# Nanobody variants against Erwinia fumarate hydratase

The target was fumarate hydratase from Erwinia: MNVPDKDSEYPSDICAVVGRAVAQLISTNEAINKHSVLLVLHEHSEQTNDEALKSVYLLAFRAILERFH

The starting nanobody, numbered sequentially rather than by an antibody scheme, was: QVQLVESGGGVVQPGRSLRLSCAASGFTFSSSAMGWYRQAPGKQRELVASIFALGDYPNYADSVKGRFTISRDNSKNTMYLQMNSLKPEDTAVYYCAKLSIIPGGIKIYWGQGTQVTVSS

Predicted starting complex, target first:
Amino acid sequence: MNVPDKDSEYPSDICAVVGRAVAQLISTNEAINKHSVLLVLHEHSEQTNDEALKSVYLLAFRAILERFH
Amino acid sequence: QVQLVESGGGVVQPGRSLRLSCAASGFTFSSSAMGWYRQAPGKQRELVASIFALGDYPNYADSVKGRFTISRDNSKNTMYLQMNSLKPEDTAVYYCAKLSIIPGGIKIYWGQGTQVTVSS
């Protein structure tokens, strides 16, 4: 089976912010889908002033938008 | 307090276009996630399109992709929905929405809605 990202894993910081978004959805008993994950990533990005972290959120947001159905 | 006022609904023939507007106040519009939902008679309210401050990328329901375009003008605190190639199945009350996260989960603030009717 071919790995979609050329045998690459997603960078660990992108995986971390997505994992936290999903964990929040689970903890509040919300559905996990493209829209809800995008919403949580957006909200988490707005909660930080760390520009490096905001960049991670942007990359995660784009990955979900483009690849999640 | 969050206030959302929709306008631009009406009765149109199939194949025609409408543009909905949502005037927003009571919150920081430019950093908010916003969306359009619709509810046909006897059906559940469904997401039509959403737009986020992060990434400037809209998200669309499959049934409207290629026909509807969501946009926002932060200088006017206004969100828009351009609806082209309208079909009878697009008939619904359309709601502007502000999408938020609170400790209890997802919170959606709704406008009062504007009727769109597509019939020959």

Every structure and every effect on binding described here was a computational prediction, and none was measured.

## Round 1: Ala53Leu

Ala53, in the binder's CDR2 loop, only grazed target His42 and Glu46. Ala53Leu was annotated as affinity-enhancing in the prediction and became the baseline. The leucine packed against Glu46, probably because its longer side chain reached surface that alanine could not. Elsewhere, binder Ser31 lost a backbone hydrogen bond to target His42, and binder Lys65 came near the like-charged target Lys34.

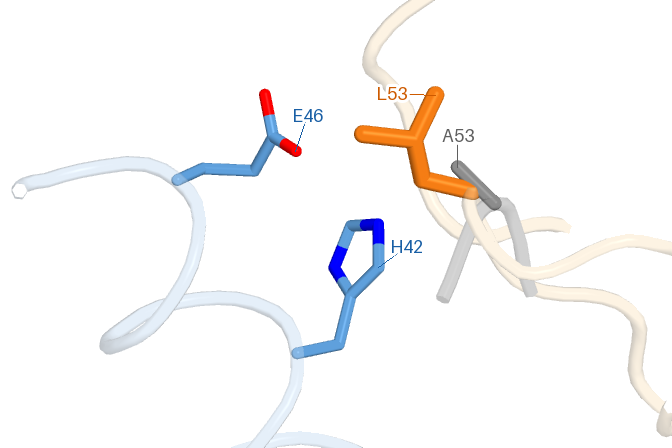
Ala53Leu beside target His42 and Glu46, with the old side chain gray, the new one orange and target residues blue. In every panel, a dashed line is a polar contact in that particular model; the text goes by what most predictions agree on, which may be fewer bonds.

## Round 2: Leu53Tyr and Ile106Leu

Binder Leu53 rested against target Glu46, while Ile106 in CDR3 touched target Glu30, Ser36 and Leu39 and made a backbone hydrogen bond to Glu30. If both changes were made, binding was expected to be far poorer. The variant could not be placed confidently on the target, and neither change could be blamed separately.

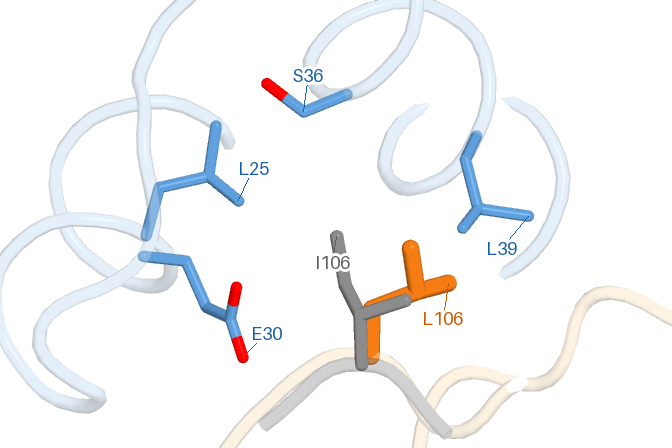
Ile106Leu laid onto the baseline pose, near target Leu25, Glu30, Ser36 and Leu39.

## Round 3: Leu53Asp and Gly105Tyr

This pair replaced binder Leu53, which lay against target Glu46, and CDR3's Gly105, which brushed target Thr28 and Glu30. When both were introduced, the modelled complex was far weaker and had no reliable arrangement. Aspartate might have been repelled by Glu46, or tyrosine might have crowded the loop; this round could not distinguish the two.

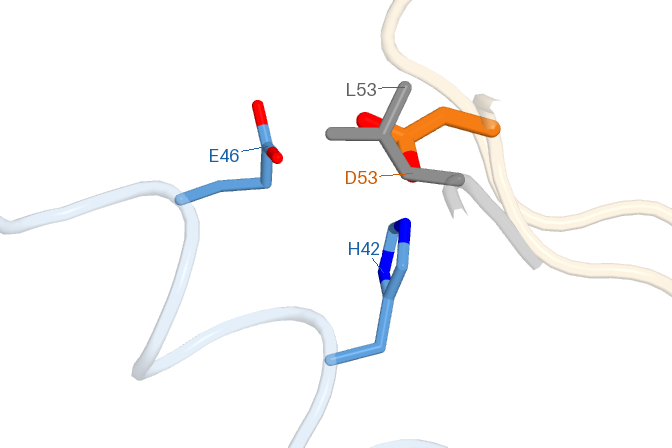
Leu53Asp superimposed on the baseline pose, with target His42 and Glu46.

## Round 4: Ile106Asn

Binder Ile106 sat against target Glu30, Ser36 and Leu39. Put simply, Ile106Asn was predicted to make the binder stick much less tightly. No dependable pose emerged. Asparagine could in principle keep the backbone hydrogen bond to Glu30, so the likelier cost was losing isoleucine's hydrophobic fit against Leu39.

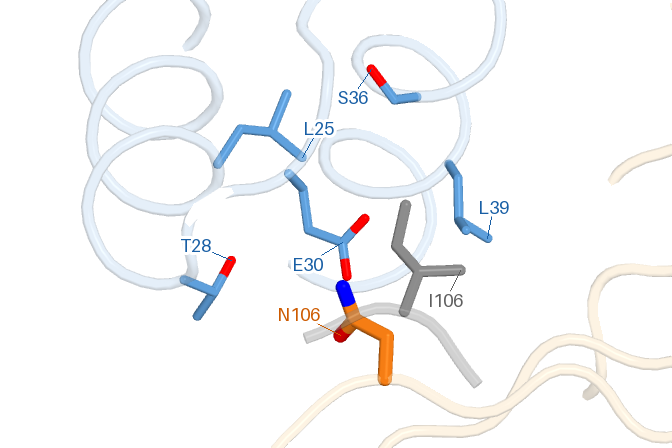
Ile106Asn laid onto the baseline pose, among target Leu25, Thr28, Glu30, Ser36 and Leu39.

## Round 5: Phe52Ser

Phe52 in CDR2 packed against target Leu38, Leu39, His42 and Phe61. The computed annotation for Phe52Ser was strongly affinity-reducing. The binder's position became uncertain, plausibly because a small polar serine could not cover the largely hydrophobic patch that the ring had spanned.

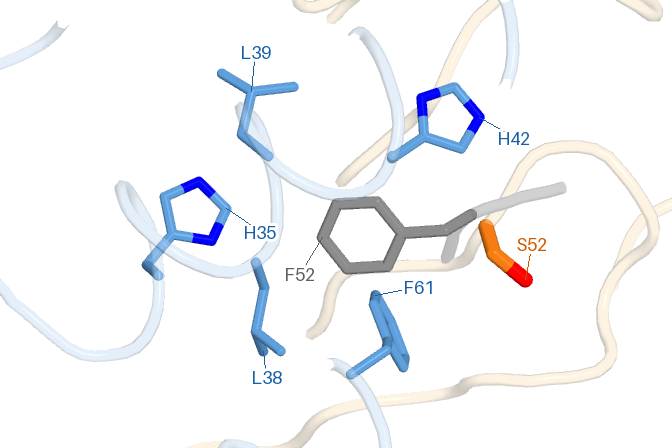
Phe52Ser overlaid on the baseline pose, with target His35, Leu38, Leu39, His42 and Phe61.

## Round 6: Ser100Pro

Ser100 in CDR3 made only glancing contact with target Leu39. If proline took its place, binding was predicted to be far poorer. There was no trustworthy pose to inspect, and so slight a contact could hardly explain the loss. Proline restricts the backbone and lacks an amide hydrogen, so it may have distorted the loop.

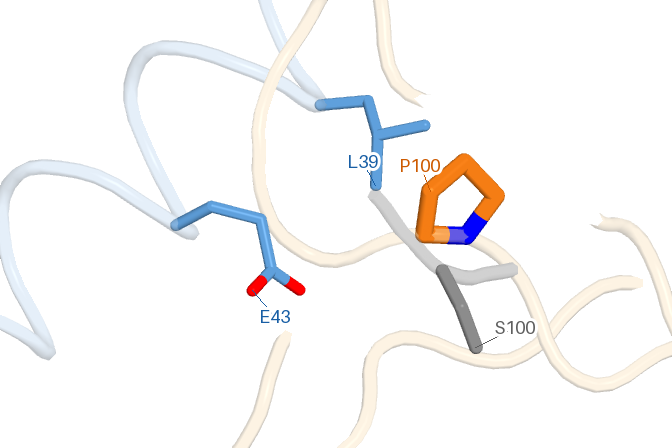
Ser100Pro laid onto the baseline pose, near target Leu39 and Glu43.

## Round 7: Leu54Ile

Leu54 in CDR2 leaned on target Leu58 and Phe61. When Leu54Ile was introduced, the predicted complex was about as tight as before, and the baseline kept leucine. Isoleucine retained both contacts and added target His42 and Tyr57, while binder Leu99 reached target His35. The site apparently accepted either aliphatic shape, and the extra contacts brought no clear benefit.

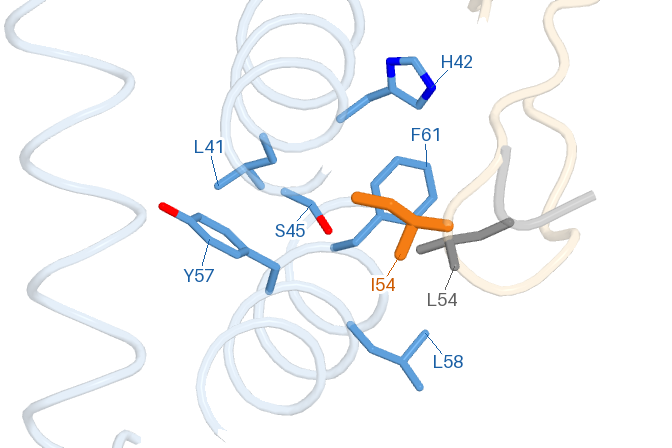
Leu54Ile among target Leu41, His42, Ser45, Tyr57, Leu58 and Phe61.

## Round 8: Gly104Asn

Gly104 in CDR3 skimmed target Thr28 and Glu30. Put simply, Gly104Asn was expected to leave the binder sticking much as before, and it was not kept. Asparagine touched the same residues just as lightly, suggesting a position with room for a side chain but little for it to grip.

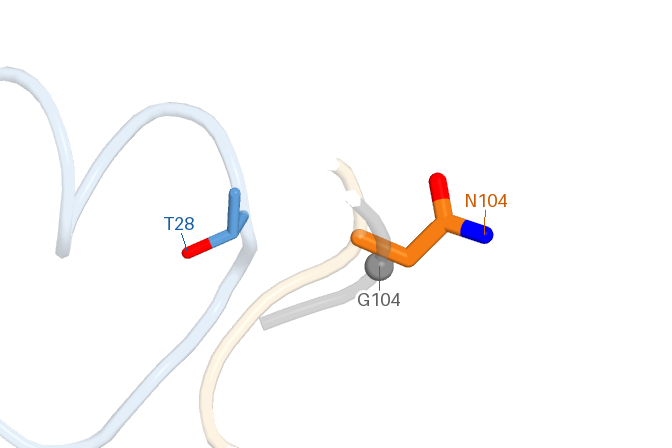
Gly104Asn beside target Thr28.

## Round 9: Ser32Leu and Ser100Tyr

Ser32 in CDR1 lightly touched target His42, as Ser100 in CDR3 did target Leu39. The pair's predicted annotation was strongly affinity-reducing. No reliable placement was found. Either larger side chain might have disturbed its loop, but their effects could not be separated.

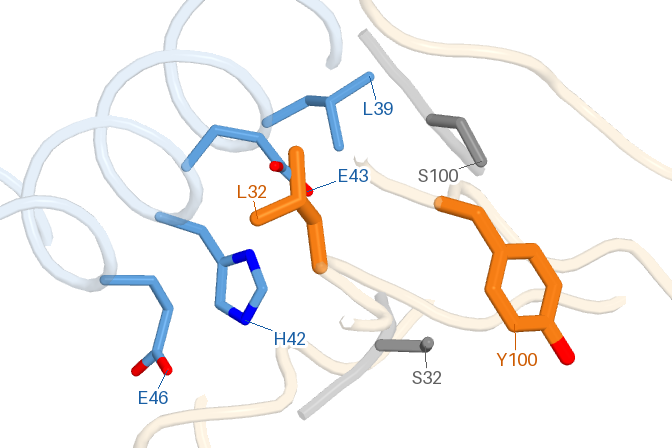
Ser32Leu and Ser100Tyr laid onto the baseline pose, with target Leu39, His42, Glu43 and Glu46.

## Round 10: Gly105Tyr

Binder Gly105, in faint contact with target Thr28 and Glu30, was now changed alone. If it became tyrosine, modelled binding was far poorer, with no convincing pose. The loop may have needed glycine's small size or backbone freedom here. This change could by itself account for round 3, leaving the effect of Leu53Asp unknown.

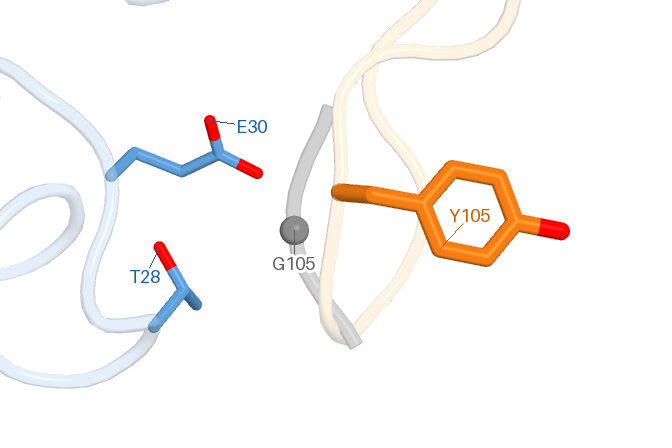
Gly105Tyr with target Thr28 and Glu30.

## Round 11: Pro58Lys and Lys107Arg

Pro58 in CDR2 grazed target Leu65, and Lys107 in CDR3 had no consistent target contact. When both changes were introduced, the predicted complex was tighter, and they joined Leu53 in the baseline.

Neither new residue touched the target steadily, but other contacts shifted. Binder Phe52, Tyr57 and Ile101 gained packing against target His35, Leu38 and Val40, respectively. Binder Asn59 lost contact with target Leu38 and Leu65, and binder Lys65 no longer lay close to target Lys34. The benefit was probably indirect, perhaps a resettling of the loops, and could not be credited to either change alone.

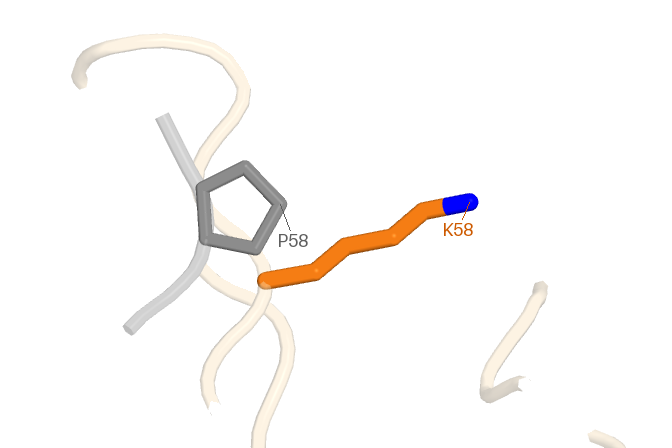
Pro58Lys, with no target residue near enough to be drawn.

## Round 12: Leu54Phe

In this baseline, binder Leu54 contacted target Leu41, His42, Tyr57, Leu58 and Phe61. Put simply, Leu54Phe was predicted to make the binder stick less tightly. The ring exchanged Leu41 for target Ser45 and kept the rest. Target His42 gained contacts with binder Ala33 and Leu53 but lost its packing with binder Phe52, suggesting that the bulkier side chain disturbed the neighbouring fit.

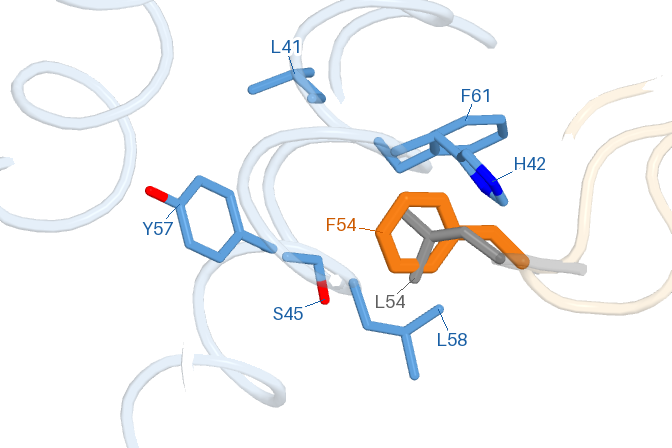
Leu54Phe among target Leu41, His42, Ser45, Tyr57, Leu58 and Phe61.

## Round 13: Ile101Met

Ile101 in CDR3 packed against target Leu39, Val40 and Glu43, with a backbone hydrogen bond to Glu43. Ile101Met was annotated as roughly affinity-neutral in the prediction and was not carried forward. Methionine kept the bond and reached target Gln24 and Thr28 but gave up Leu39, a trade that seemed to balance out.

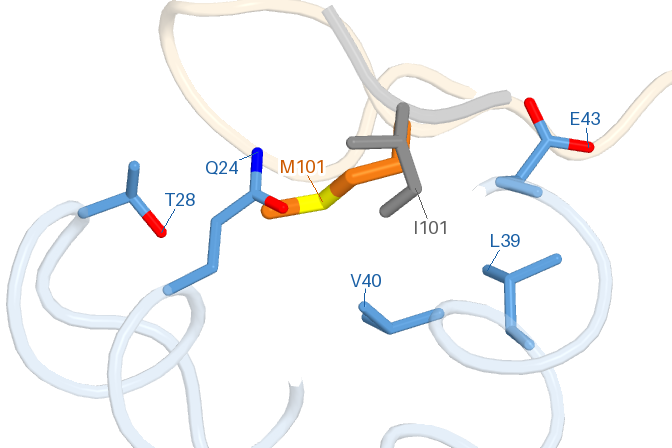
Ile101Met with target Gln24, Thr28, Leu39, Val40 and Glu43.

## Round 14: Leu54Trp

Binder Leu54 was nestled among target Leu41, His42, Tyr57, Leu58 and Phe61. If tryptophan replaced it, binding was expected to be far poorer. The new side chain merely brushed Leu58. Its double ring was probably too large to settle where leucine had been.

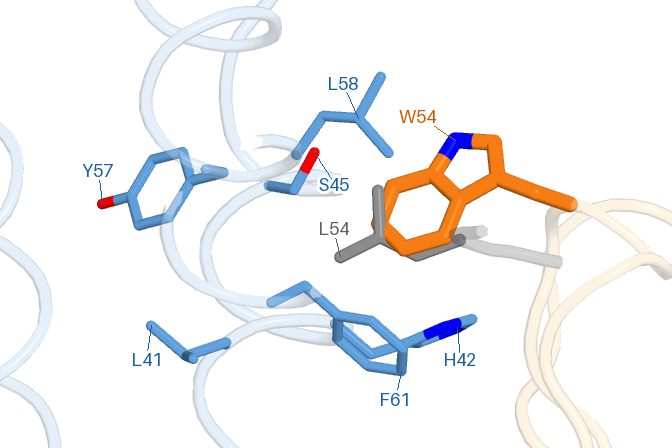
Leu54Trp with target Leu41, His42, Ser45, Tyr57, Leu58 and Phe61.

## Round 15: Ile101Val

Binder Ile101 lay across target Leu39, Val40 and Glu43. When Ile101Val was introduced, the modelled complex was tighter, and this variant became the baseline. Valine preserved that packing and the backbone hydrogen bond to Glu43, while neighbouring binder Ile102 gained a backbone hydrogen bond to target Gln24. Trimming one carbon while keeping the branched shape may have let the loop sit closer.

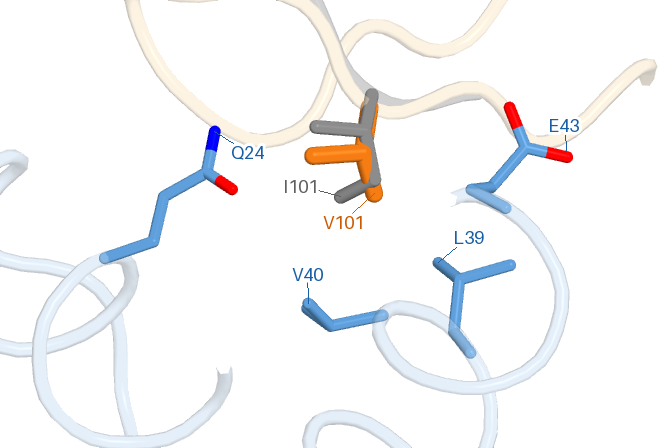
Ile101Val with target Gln24, Leu39, Val40 and Glu43.

## Round 16: Leu99Glu and Ser100Gly

In CDR3, Leu99 packed against target Leu39, and Ser100 now just reached target Glu43. Put simply, the pair was predicted to make the binder stick far less tightly.

Glu99 touched target His35 and Leu39 and hydrogen-bonded to His35, while Gly100 skimmed Leu39 and Glu43. Although some packing appeared elsewhere, His35 lost its hydrogen bond with binder Ser50 and its contact with binder Phe52, and binder Leu54 left target His42. A charge beside a hydrophobic patch may have upset this network, though the glycine could also have contributed.

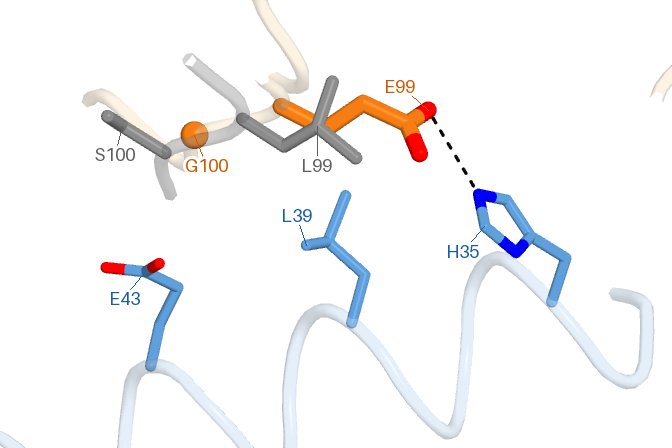
Leu99Glu and Ser100Gly with target His35, Leu39 and Glu43.

## Round 17: Leu99Thr and Pro103Tyr

Binder Leu99 rested on target Leu39, while Pro103, also in CDR3, grazed target Gln24 and Thr28. The computed annotation for the pair was strongly affinity-reducing, and the binding geometry was unresolved. Reduced hydrophobic packing at 99 and lost loop rigidity at 103 were both possible causes.

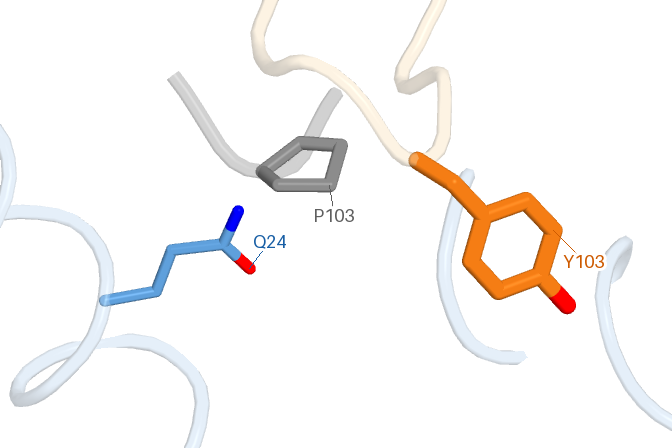
Pro103Tyr superimposed on the baseline pose, beside target Gln24.

## Round 18: Ser100Gly

Binder Ser100, in marginal contact with target Glu43, was changed alone. If it became glycine, predicted binding was poorer. Glycine lightly touched target Leu39 and Glu43, so contacts did not explain the drop. Together with the proline result, this suggested that serine supported the loop's shape. The loss was smaller than in round 16, implying that Leu99Glu had added a cost there.

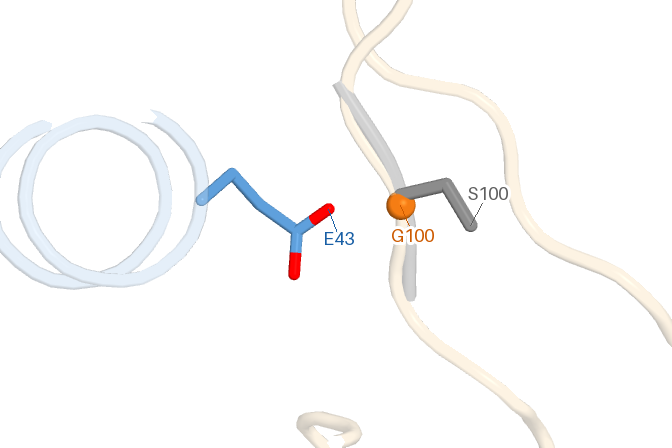
Ser100Gly beside target Glu43.

## Round 19: Leu54Tyr

Binder Leu54 packed against target His42, Tyr57, Leu58 and Phe61. When Leu54Tyr was introduced, the predicted complex was weaker. Tyrosine left that pocket and only grazed target Glu46. Despite some gains elsewhere, binder Phe52 and Tyr57 lost their respective contacts with target His35 and Leu38, and binder Val101 lost its backbone bond to target Glu43. As with phenylalanine and tryptophan, an aromatic ring seemed a poor match for the site.

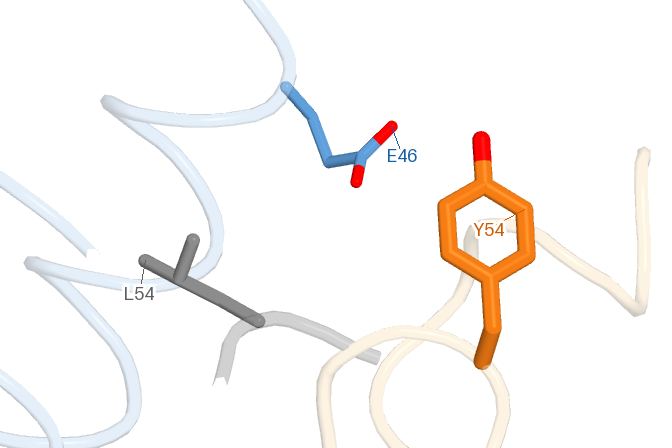
Leu54Tyr near target Glu46, with the baseline binder laid onto the variant's pose.

## The resulting design

The best design was the round 15 baseline, carrying Ala53Leu, Pro58Lys, Ile101Val and Lys107Arg. Its predicted binding was far better than that of the starting nanobody, although its interface was modelled with only moderate confidence.

Its sequence was: QVQLVESGGGVVQPGRSLRLSCAASGFTFSSSAMGWYRQAPGKQRELVASIFLLGDYKNYADSVKGRFTISRDNSKNTMYLQMNSLKPEDTAVYYCAKLSVIPGGIRIYWGQGTQVTVSS

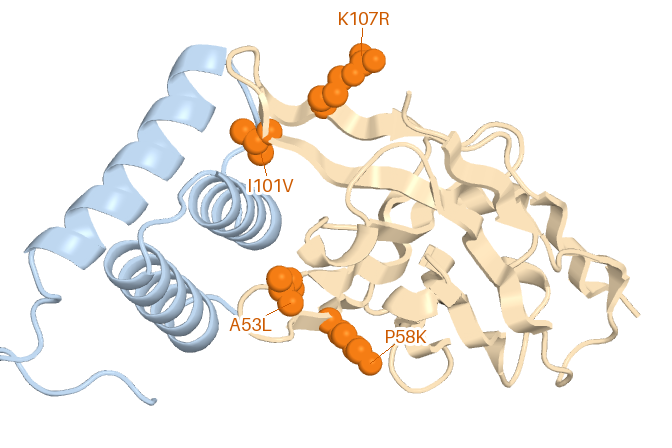
The whole final complex, with the target pale blue, the binder pale orange and side chains that differ from the start as orange spheres.

## What this target wanted from a binder

The predictions favored hydrophobic coverage of the target's helical surface around Leu38, Leu39, His42 and Phe61. In CDR2, that meant an aromatic Phe52, leucine rather than alanine at 53, and leucine or isoleucine at 54. Binder Tyr57 extended the patch to target Leu65, while binder Leu47, Ser50 and Asn59 met target His35, though these positions were never varied.

In CDR3, the predictions favored aliphatic Leu99, Val101 and Ile106 around target Leu39, with backbone hydrogen bonds from the loop to target Gln24, Glu30 and Glu43. Binder Lys58 and Arg107 were favored as a pair, without steady target contacts of their own.

The predictions argued against aromatic rings at binder position 54, serine at 52, asparagine at 106 and probably a negative charge at 99. They also favored keeping binder Ser100 and Gly105, which scarcely touched the target but may have shaped the loop so that their neighbours could.